Target, the substrate-binding protein of a bacterial ABC transporter: MRTFVDQLDRELTIENPPKRIVSLVPSQTELLVDLQLENAICGVTKFCVHPPDLKKQKQVVGGTKQVNADKIAELGPDIILCNKEENTPEIVYELEKIAPVHVSDIKTIDDSLELIREYGEIFETREKASEIVRDIDDQRKDFLKFMEGKPE

Starting design, a 69-residue minibinder: SDVSSRYSRSFLEEAREELARPRLSLVRRHLMGGFGPDEAKELEARAESPEVKELARVYWAVLEEEARQ

Modelled complex:
């Protein structure tokens, strides 16, 4: 039994590394694939565009501002992944009746790094998560250096 | 004036390549929640971190320049 705190300071309790993931945020779905968790994804939204064919392989459980809670419940997820800007508090409350819910809130690049590290802990993909974080730090530094070398 | 006019074409070409790198693209999508120039403009306006503001403004400019081509 492990307890985590999401980016809205909400607690969630997870017994085992989740094996049936419903991801309601396209960019977080992309992160799951990068963490080599594609086989654990059982539900996505219609706006999942990366990788290009994923939504053809997974159940589509929602759109822009709505989700199909009955369909999500039928999938039997052991975690549901949300974002503050894309998923209303009302949706989050409803989904908590089905499975633990993790809500992200990404305002800075460091918030994104925090999310990646936390997924590494939740899904026990720490080595890959660390690799992705290092790659982001490197690309972030390169971009900032590029900006410093070029006047407007 | 439009945002892309603040930068040279050669700057925007290099910026496009930097911003297209896979891991930076992932972080950018985490920040924007979308894919278009409206989302980049909105991120630039709401961001409080100078780093994020600058990233958003440059990406907005890249998208604007692409739309002209």
């Amino acid at each position: 039994m492990r307890t985590f705190v999401d980016q809205l300071d909400r607690e969630l309790t997870i017994e085992n590394p989740p094996k049936r993931i419903v991801s309601l945020v396209p960019s977080q779905t992309e992160l799951l694939v990068d963490l080599q968790l594609e086989n654990a994804i059982c539900g996505v939204t219609k706006f999942c565009v990366h990788p290009p064919d994923l939504k053809k392989q997974k159940q589509v459980v929602g759109g822009t501002k709505q989700v199909n809670a009955d369909k999500i419940a039928e999938l039997g997820p052991d975690i549901i992944l949300c974002n503050k800007e894309e998923n209303t508090p009302e949706i989050v409350y409803e989904l908590e009746k089905i499975a633990p819910v993790h809500v992200s809130d990404i305002k800075t690049i460091d918030d994104s790094l925090e999310l990646i590290r936390e997924y590494g802990e939740i899904f026990e993909t720490r080595e890959k998560a660390s690799e992705i974080v290092r790659d982001i730090d490197d690309q972030r530094k390169d971009f900032l250096k590029f900006m410093e070398g070029k006047p407007e | 004036s439009d945002v892309s006019s603040r930068y040279s074409r050669s700057f925007l070409e290099e910026a496009r390549e930097e911003l297209a790198r896979p891991r930076l693209s992932l972080v950018r999508r985490h920040l924007m929640g979308g894919f278009g120039p409206d989302e980049a403009k909105e991120l630039e306006a709401r961001a409080e971190s100078p780093e994020v503001k600058e990233l958003a403004r440059v990406y907005w400019a890249v998208l604007e320049e692409e739309a002209r081509q």

The site is largely helical. One target helix presents D135, I136, Q139, R140, D142, F143, F146 and M147, mixing charges with exposed hydrophobic side chains. Nearby lie the target's I106 to S112 stretch and its acidic E30 and D34. Binder helices 1, 2 and 4 cover this surface.

All structures and binding outcomes here are computed, not measured. Each round tests swaps on the incumbent, the best design so far.

## Round 1: E14->M/L24->D

After E14->M/L24->D, the binder likely binds far more loosely. Binder E14 lay against target F146, while L24 touched target F143 and formed a backbone hydrogen bond with Q139. The variant has no reliable pose. Burying aspartate where leucine sat could be costly, but the swaps are not tested separately.

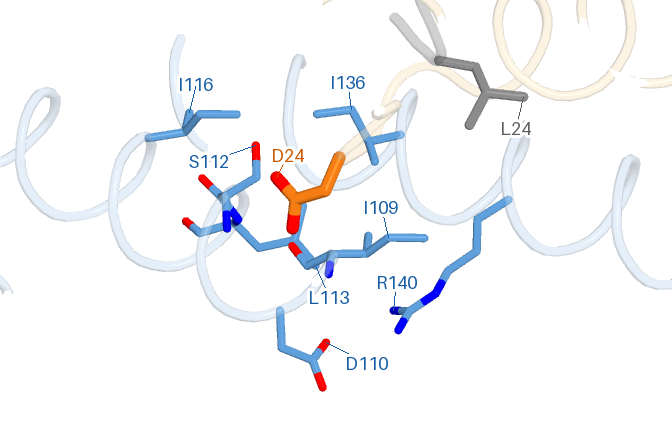
L24->D overlaid on the earlier pose near target I109, I136 and R140, with the old side chain gray, the new one orange and target residues blue. Only one of the repeated predictions is pictured each time, with dashes for its possible hydrogen bonds; the text counts only contacts that most of the models share.

## Round 2: E54->L

The E54->L variant is predicted to bind more tightly than the incumbent, and replaces it. In helix 4, glutamate touched only target M147; leucine also reaches F143. A nonpolar side chain probably suits these greasy neighbors better than a charge does. Elsewhere, binder Y7 picks up target P151.

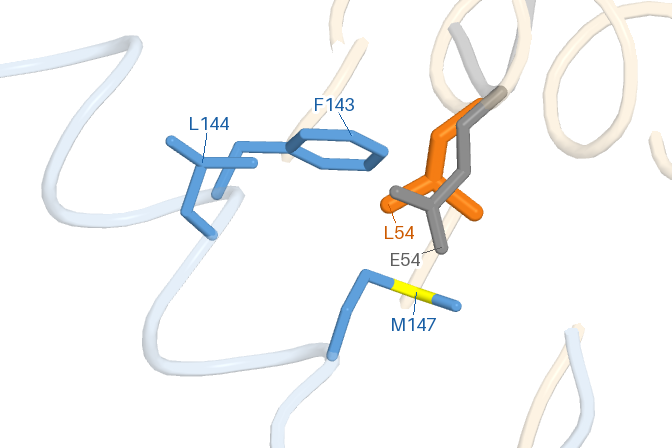
E54->L beside target F143, L144 and M147.

## Round 3: L24->R

Introducing L24->R sharply lowers predicted affinity. Leucine in helix 2 rested against target R140 and F143 and hydrogen-bonded to Q139 through the backbone. Arginine makes no lasting contact, and binder R23 loses its salt bridge to target D34. A long, positive side chain seems ill suited to this snug spot near another arginine.

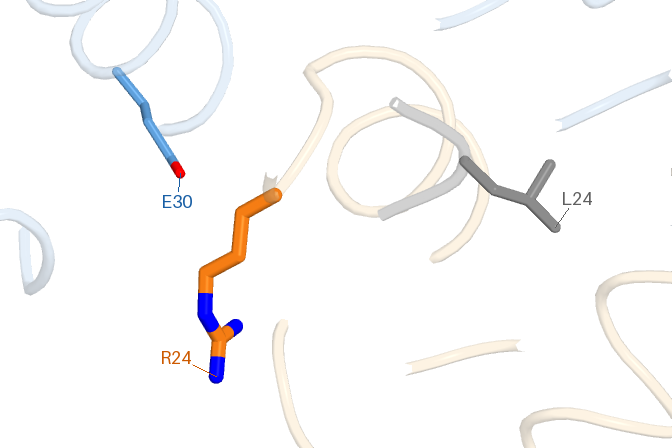
L24->R, with the old binder overlaid on the new pose and target E30 drawn.

## Round 4: E18->R/L43->F/V58->A

The E18->R/L43->F/V58->A variant performs better than the incumbent in the prediction, and all three swaps carry forward. Binder R18 keeps glutamate's contact with target F146 and adds a salt bridge to D142. Position 43 stays off the interface, and A58 touches target F143 and M147 as valine did. The new charge pair is a plausible cause, though no swap is isolated.

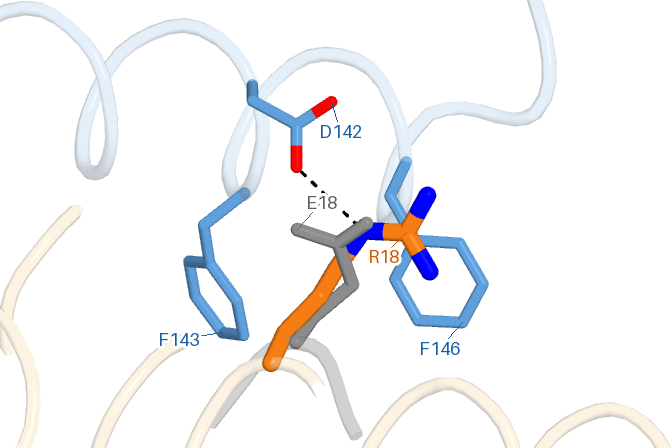
E18->R with target D142, F143 and F146.

## Round 5: F11->R/L19->T

In this binder, F11->R/L19->T reduces predicted binding. F11 in helix 1 nestled against target F146 and M147. Arginine hydrogen-bonds to the target backbone at F146 and K150 but gives up M147, while T19 loses leucine's faint contact with target F143. Exposed hydrogen bonds may not repay the lost hydrophobic packing.

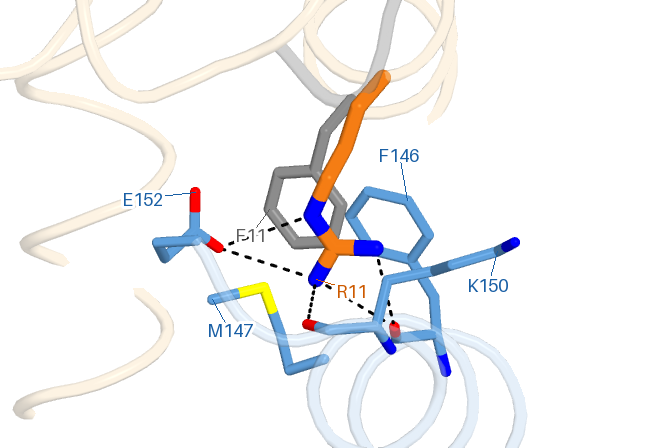
F11->R among target F146, M147, K150 and E152.

## Round 6: L19->Y/L26->Y/L31->N

Put simply, L19->Y/L26->Y/L31->N is expected to make the binder stick much less tightly. Both tyrosines gain contacts, Y19 around target F143 and F146, and Y26 with target D34, I116 and I136. However, binder L31 covered target I106, K107 and T108, and asparagine only grazes E85 and I106. Binder R21 also loses its salt bridge to target D142. These losses may outweigh the additions.

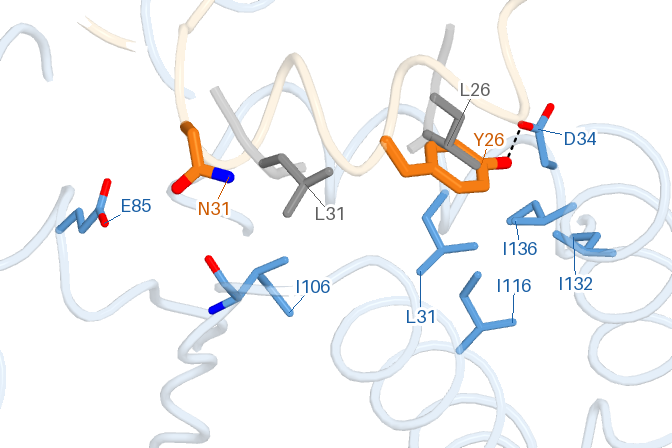
L26->Y/L31->N near target L31, D34, I106, I116 and I136.

## Round 7: A15->E/L24->T/R46->H

With A15->E/L24->T/R46->H, binding is likely far weaker, and no dependable pose emerges. Binder A15 sat against target F146, L24 sat against target F143, and R46 was away from the interface. Making two nonpolar contact residues polar could explain the result.

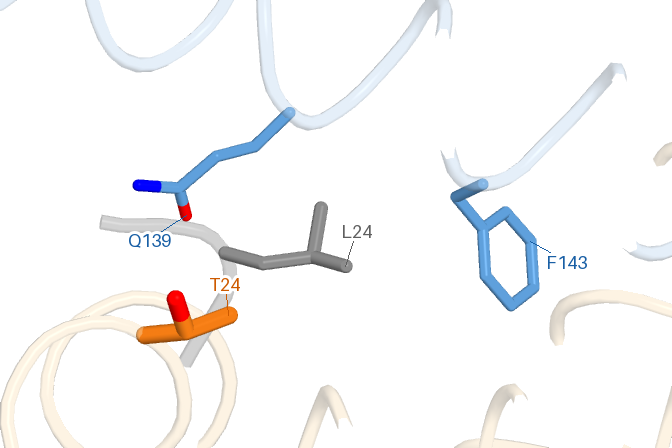
L24->T overlaid on the earlier pose beside target Q139 and F143.

## Round 8: S5->E/S10->E

The complex with the S5->E/S10->E variant is predicted to be tighter, so it becomes the incumbent. Neither position, in the opening loop and helix 1, holds a contact before or after. Binder R6 gains a hydrogen bond to the backbone of target E152, and R18 reaches target F143. The effect may be indirect; the contacts do not establish its cause.

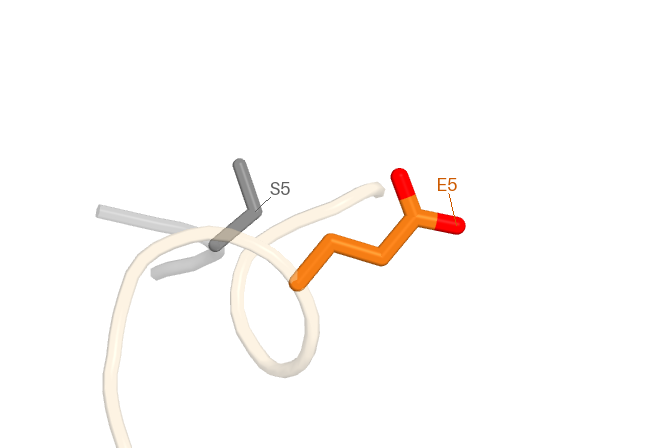
S5->E, with no target residue close enough to draw.

## Round 9: E14->M/R23->M/L24->Y

Introducing E14->M/R23->M/L24->Y greatly lowers computed affinity and leaves the pose uncertain. Binder R23 formed salt bridges with target D34 and D135 while lying along I132, I136 and Q139. Methionine cannot pair with those acids. Tyrosine may also crowd position 24, and the effect of M14 near target F146 cannot be separated out.

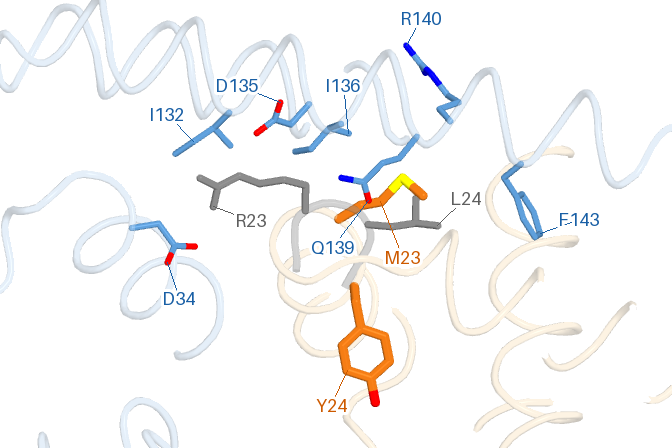
R23->M/L24->Y near target D34, D135, I136, Q139 and F143.

## Round 10: A15->L/E51->R/L54->A

The A15->L/E51->R/L54->A variant is predicted to perform far worse than the incumbent. With no trustworthy pose, only the old contacts offer clues. Binder E51 paired with target R140, which arginine should repel. Alanine at 54 offers target M147 less surface, and leucine at 15 may crowd target F146.

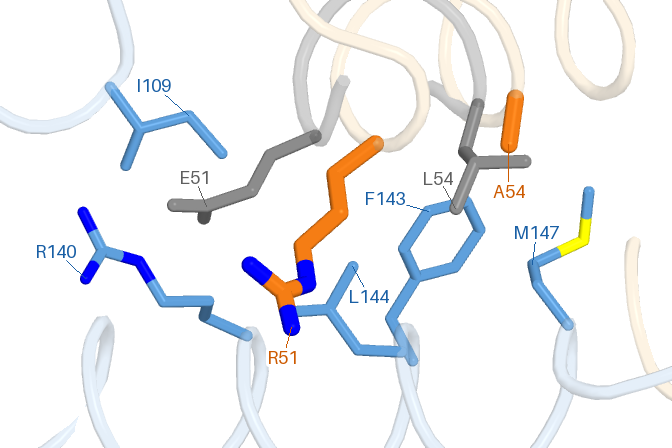
E51->R/L54->A overlaid on the earlier pose near target I109, R140, L144 and M147.

## Round 11: L24->V/L54->V/R57->K

Together, L24->V/L54->V/R57->K reduce modelled binding. Binder V54 adds target F143 and L144 to its M147 contact, and K57 forms a salt bridge with target E152, which arginine only touched. V24 still meets target Q139 but loses the backbone hydrogen bond and the reach to F143. That loss may dominate, although these gentle swaps are tested only together.

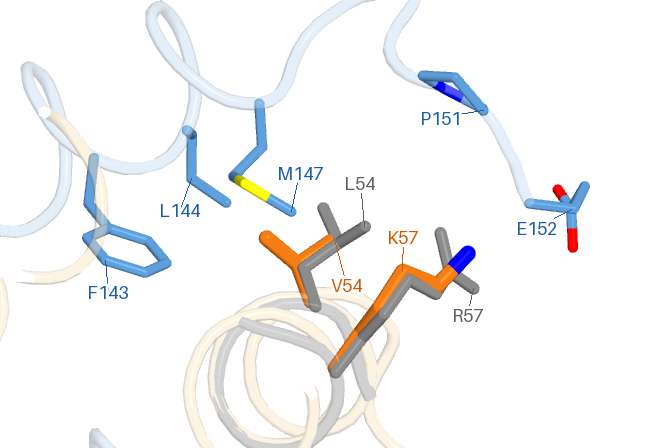
L54->V/R57->K with target F143, L144, M147 and E152.

## Round 12: R23->I/L31->Y

R23->I/L31->Y is expected to make the binder cling much less tightly. Isoleucine at 23 still touches target D135, I136 and Q139, but the salt bridges to D34 and D135 disappear. Binder Y31 keeps target I106 and trades packing against K107 and T108 for hydrogen bonds to the backbone of T108 and I109. Either loss could contribute.

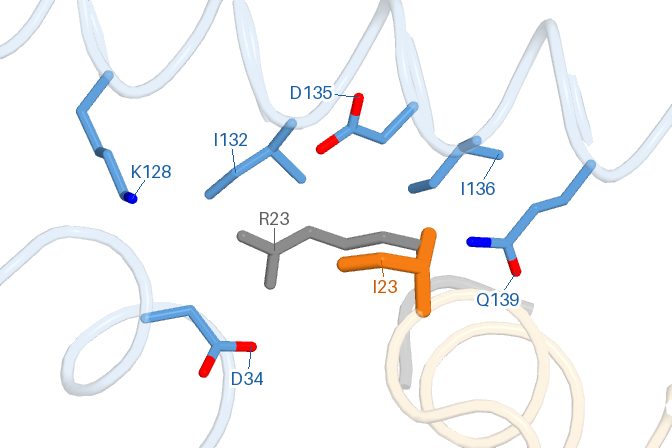
R23->I among target D34, I132, D135, I136 and Q139.

## Round 13: H30->K/E51->D

After H30->K/E51->D, the binder likely binds far more loosely. Binder H30 fitted among target S27, S112 and I116, hydrogen-bonding to S112. Lysine bonds to S27 and touches I106, leaving S112 and I116 behind. Binder D51 retains the salt bridge to target R140 but loses I109. Fit therefore seems to matter here as well as charge.

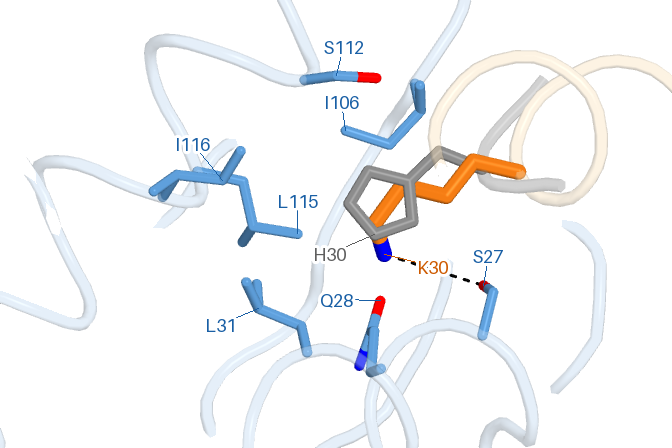
H30->K near target S27, I106, S112 and I116.

## Round 14: L31->V

The L31->V variant is computed to bind less tightly than the incumbent. Leucine at this helix 2 position spanned target I106, K107 and T108, whereas valine reaches only T108. This lone swap preserves hydrophobicity, suggesting that leucine's length and shape matter.

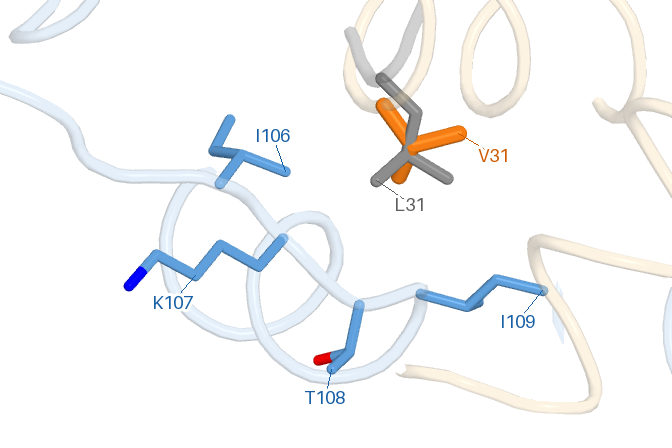
L31->V beside target I106, K107, T108 and I109.

## Round 15: R21->H

Introducing R21->H leaves predicted affinity about the same, and the incumbent stays. In the loop before helix 2, arginine touched target Q139 and paired with D142. Histidine drops the salt bridge but adds a hydrogen bond to Q139. That bridge appears replaceable, perhaps because binder R18 also engages target D142.

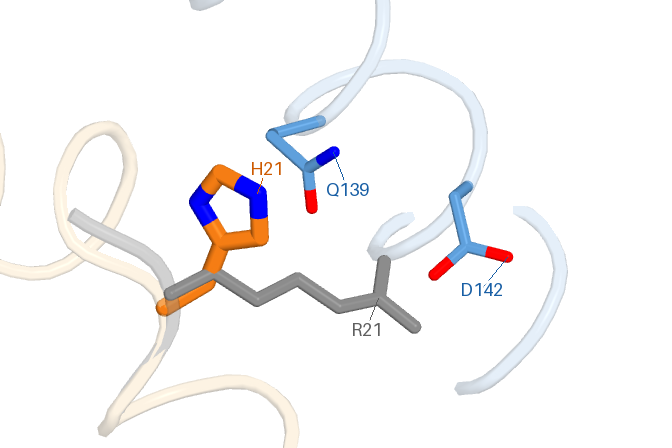
R21->H with target Q139 and D142.

## Round 16: R23->V/L55->Q

The R23->V/L55->Q variant performs far worse in the prediction and finds no convincing pose. Valine cannot replace arginine's salt bridges to target D34 and D135. Glutamine puts a polar group where binder L55 met target F143. Both are plausible liabilities.

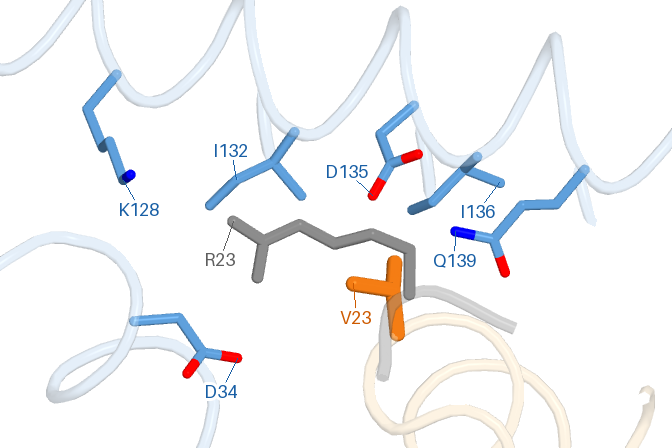
R23->V near target D34, I132, D135 and I136.

## Round 17: R23->K/V27->L/E51->V

In this binder, R23->K/V27->L/E51->V strongly reduces predicted binding, and the pose is unresolved. Lysine keeps the charge at 23 but lacks arginine's broad hydrogen-bonding tip. Leucine may overfill the space binder V27 occupied among target I109, S112 and I136. Valine at 51 cannot pair with target R140. The result does not show whether lysine alone would be tolerated.

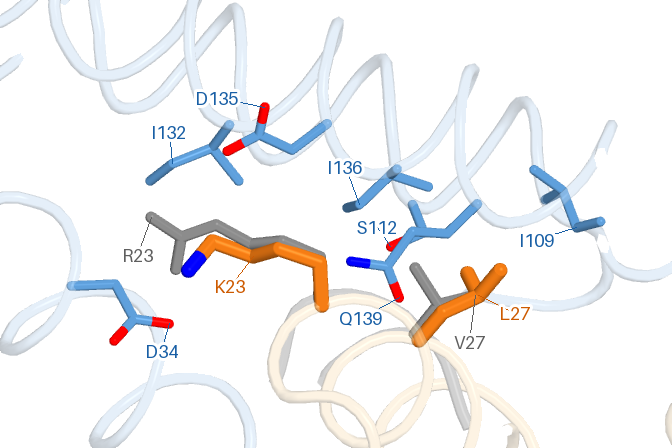
R23->K/V27->L near target D34, I109, S112, D135 and I136.

## Round 18: R21->Y/R29->E

Put simply, R21->Y/R29->E is predicted to loosen the binder's grip. Tyrosine at 21 loses both target Q139 and D142, whereas histidine kept Q139. Binder R29 paired with target E30 and touched H50; glutamate only brushes S27 and E30. Like-charge repulsion at target E30 may add to the loss at 21.

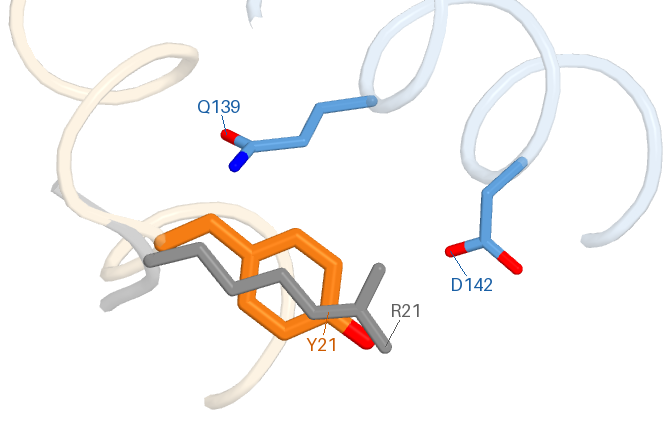
R21->Y beside target Q139 and D142.

## The resulting design

The best design overall comes from round 8: SDVSERYSREFLEEARERLARPRLSLVRRHLMGGFGPDEAKEFEARAESPEVKLLARAYWAVLEEEARQ

It carries S5->E/S10->E/E18->R/L43->F/E54->L/V58->A. It is predicted to bind far better than the starting design, and its interface is modelled with confidence.

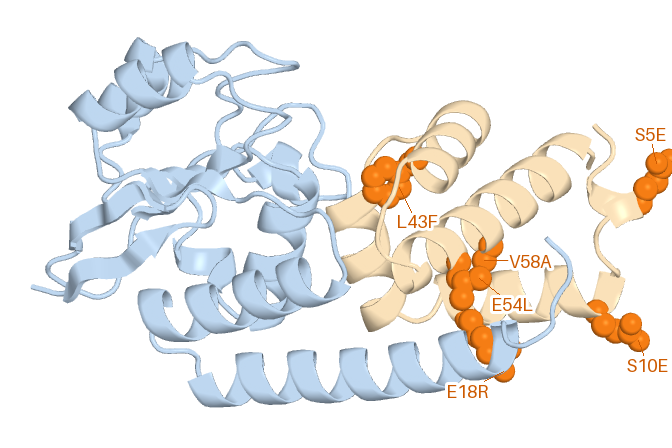
The whole final complex, with the target pale blue, the binder pale orange and side chains that differ from the start as orange spheres.

## What this target wants

The predictions favor nonpolar cover over target F143, F146 and M147, supplied by binder F11, A15, L24, L54, L55 and A58. On the other side, binder V27 and L31 cover the target's I106 to S112 stretch, and H30 hydrogen-bonds to S112. Lone swaps give the clearest support to leucine at 24, 31 and 54.

Around this packing, the predictions favor complementary charges: binder R23 with target D34 and D135, R18 with target D142, R29 with target E30, and E51 with target R140. Every variant replacing R23 or E51 fares far worse in the predictions, though always alongside other swaps. Binder position 21 accepts arginine or histidine, both of which touch target Q139.

The predictions argue against charged or polar side chains at binder position 24, a shorter one at 31, and like charges facing target E30 or R140. They also discourage trading established packing for extra hydrogen bonds, since several variants gain such bonds and still bind less well in the model.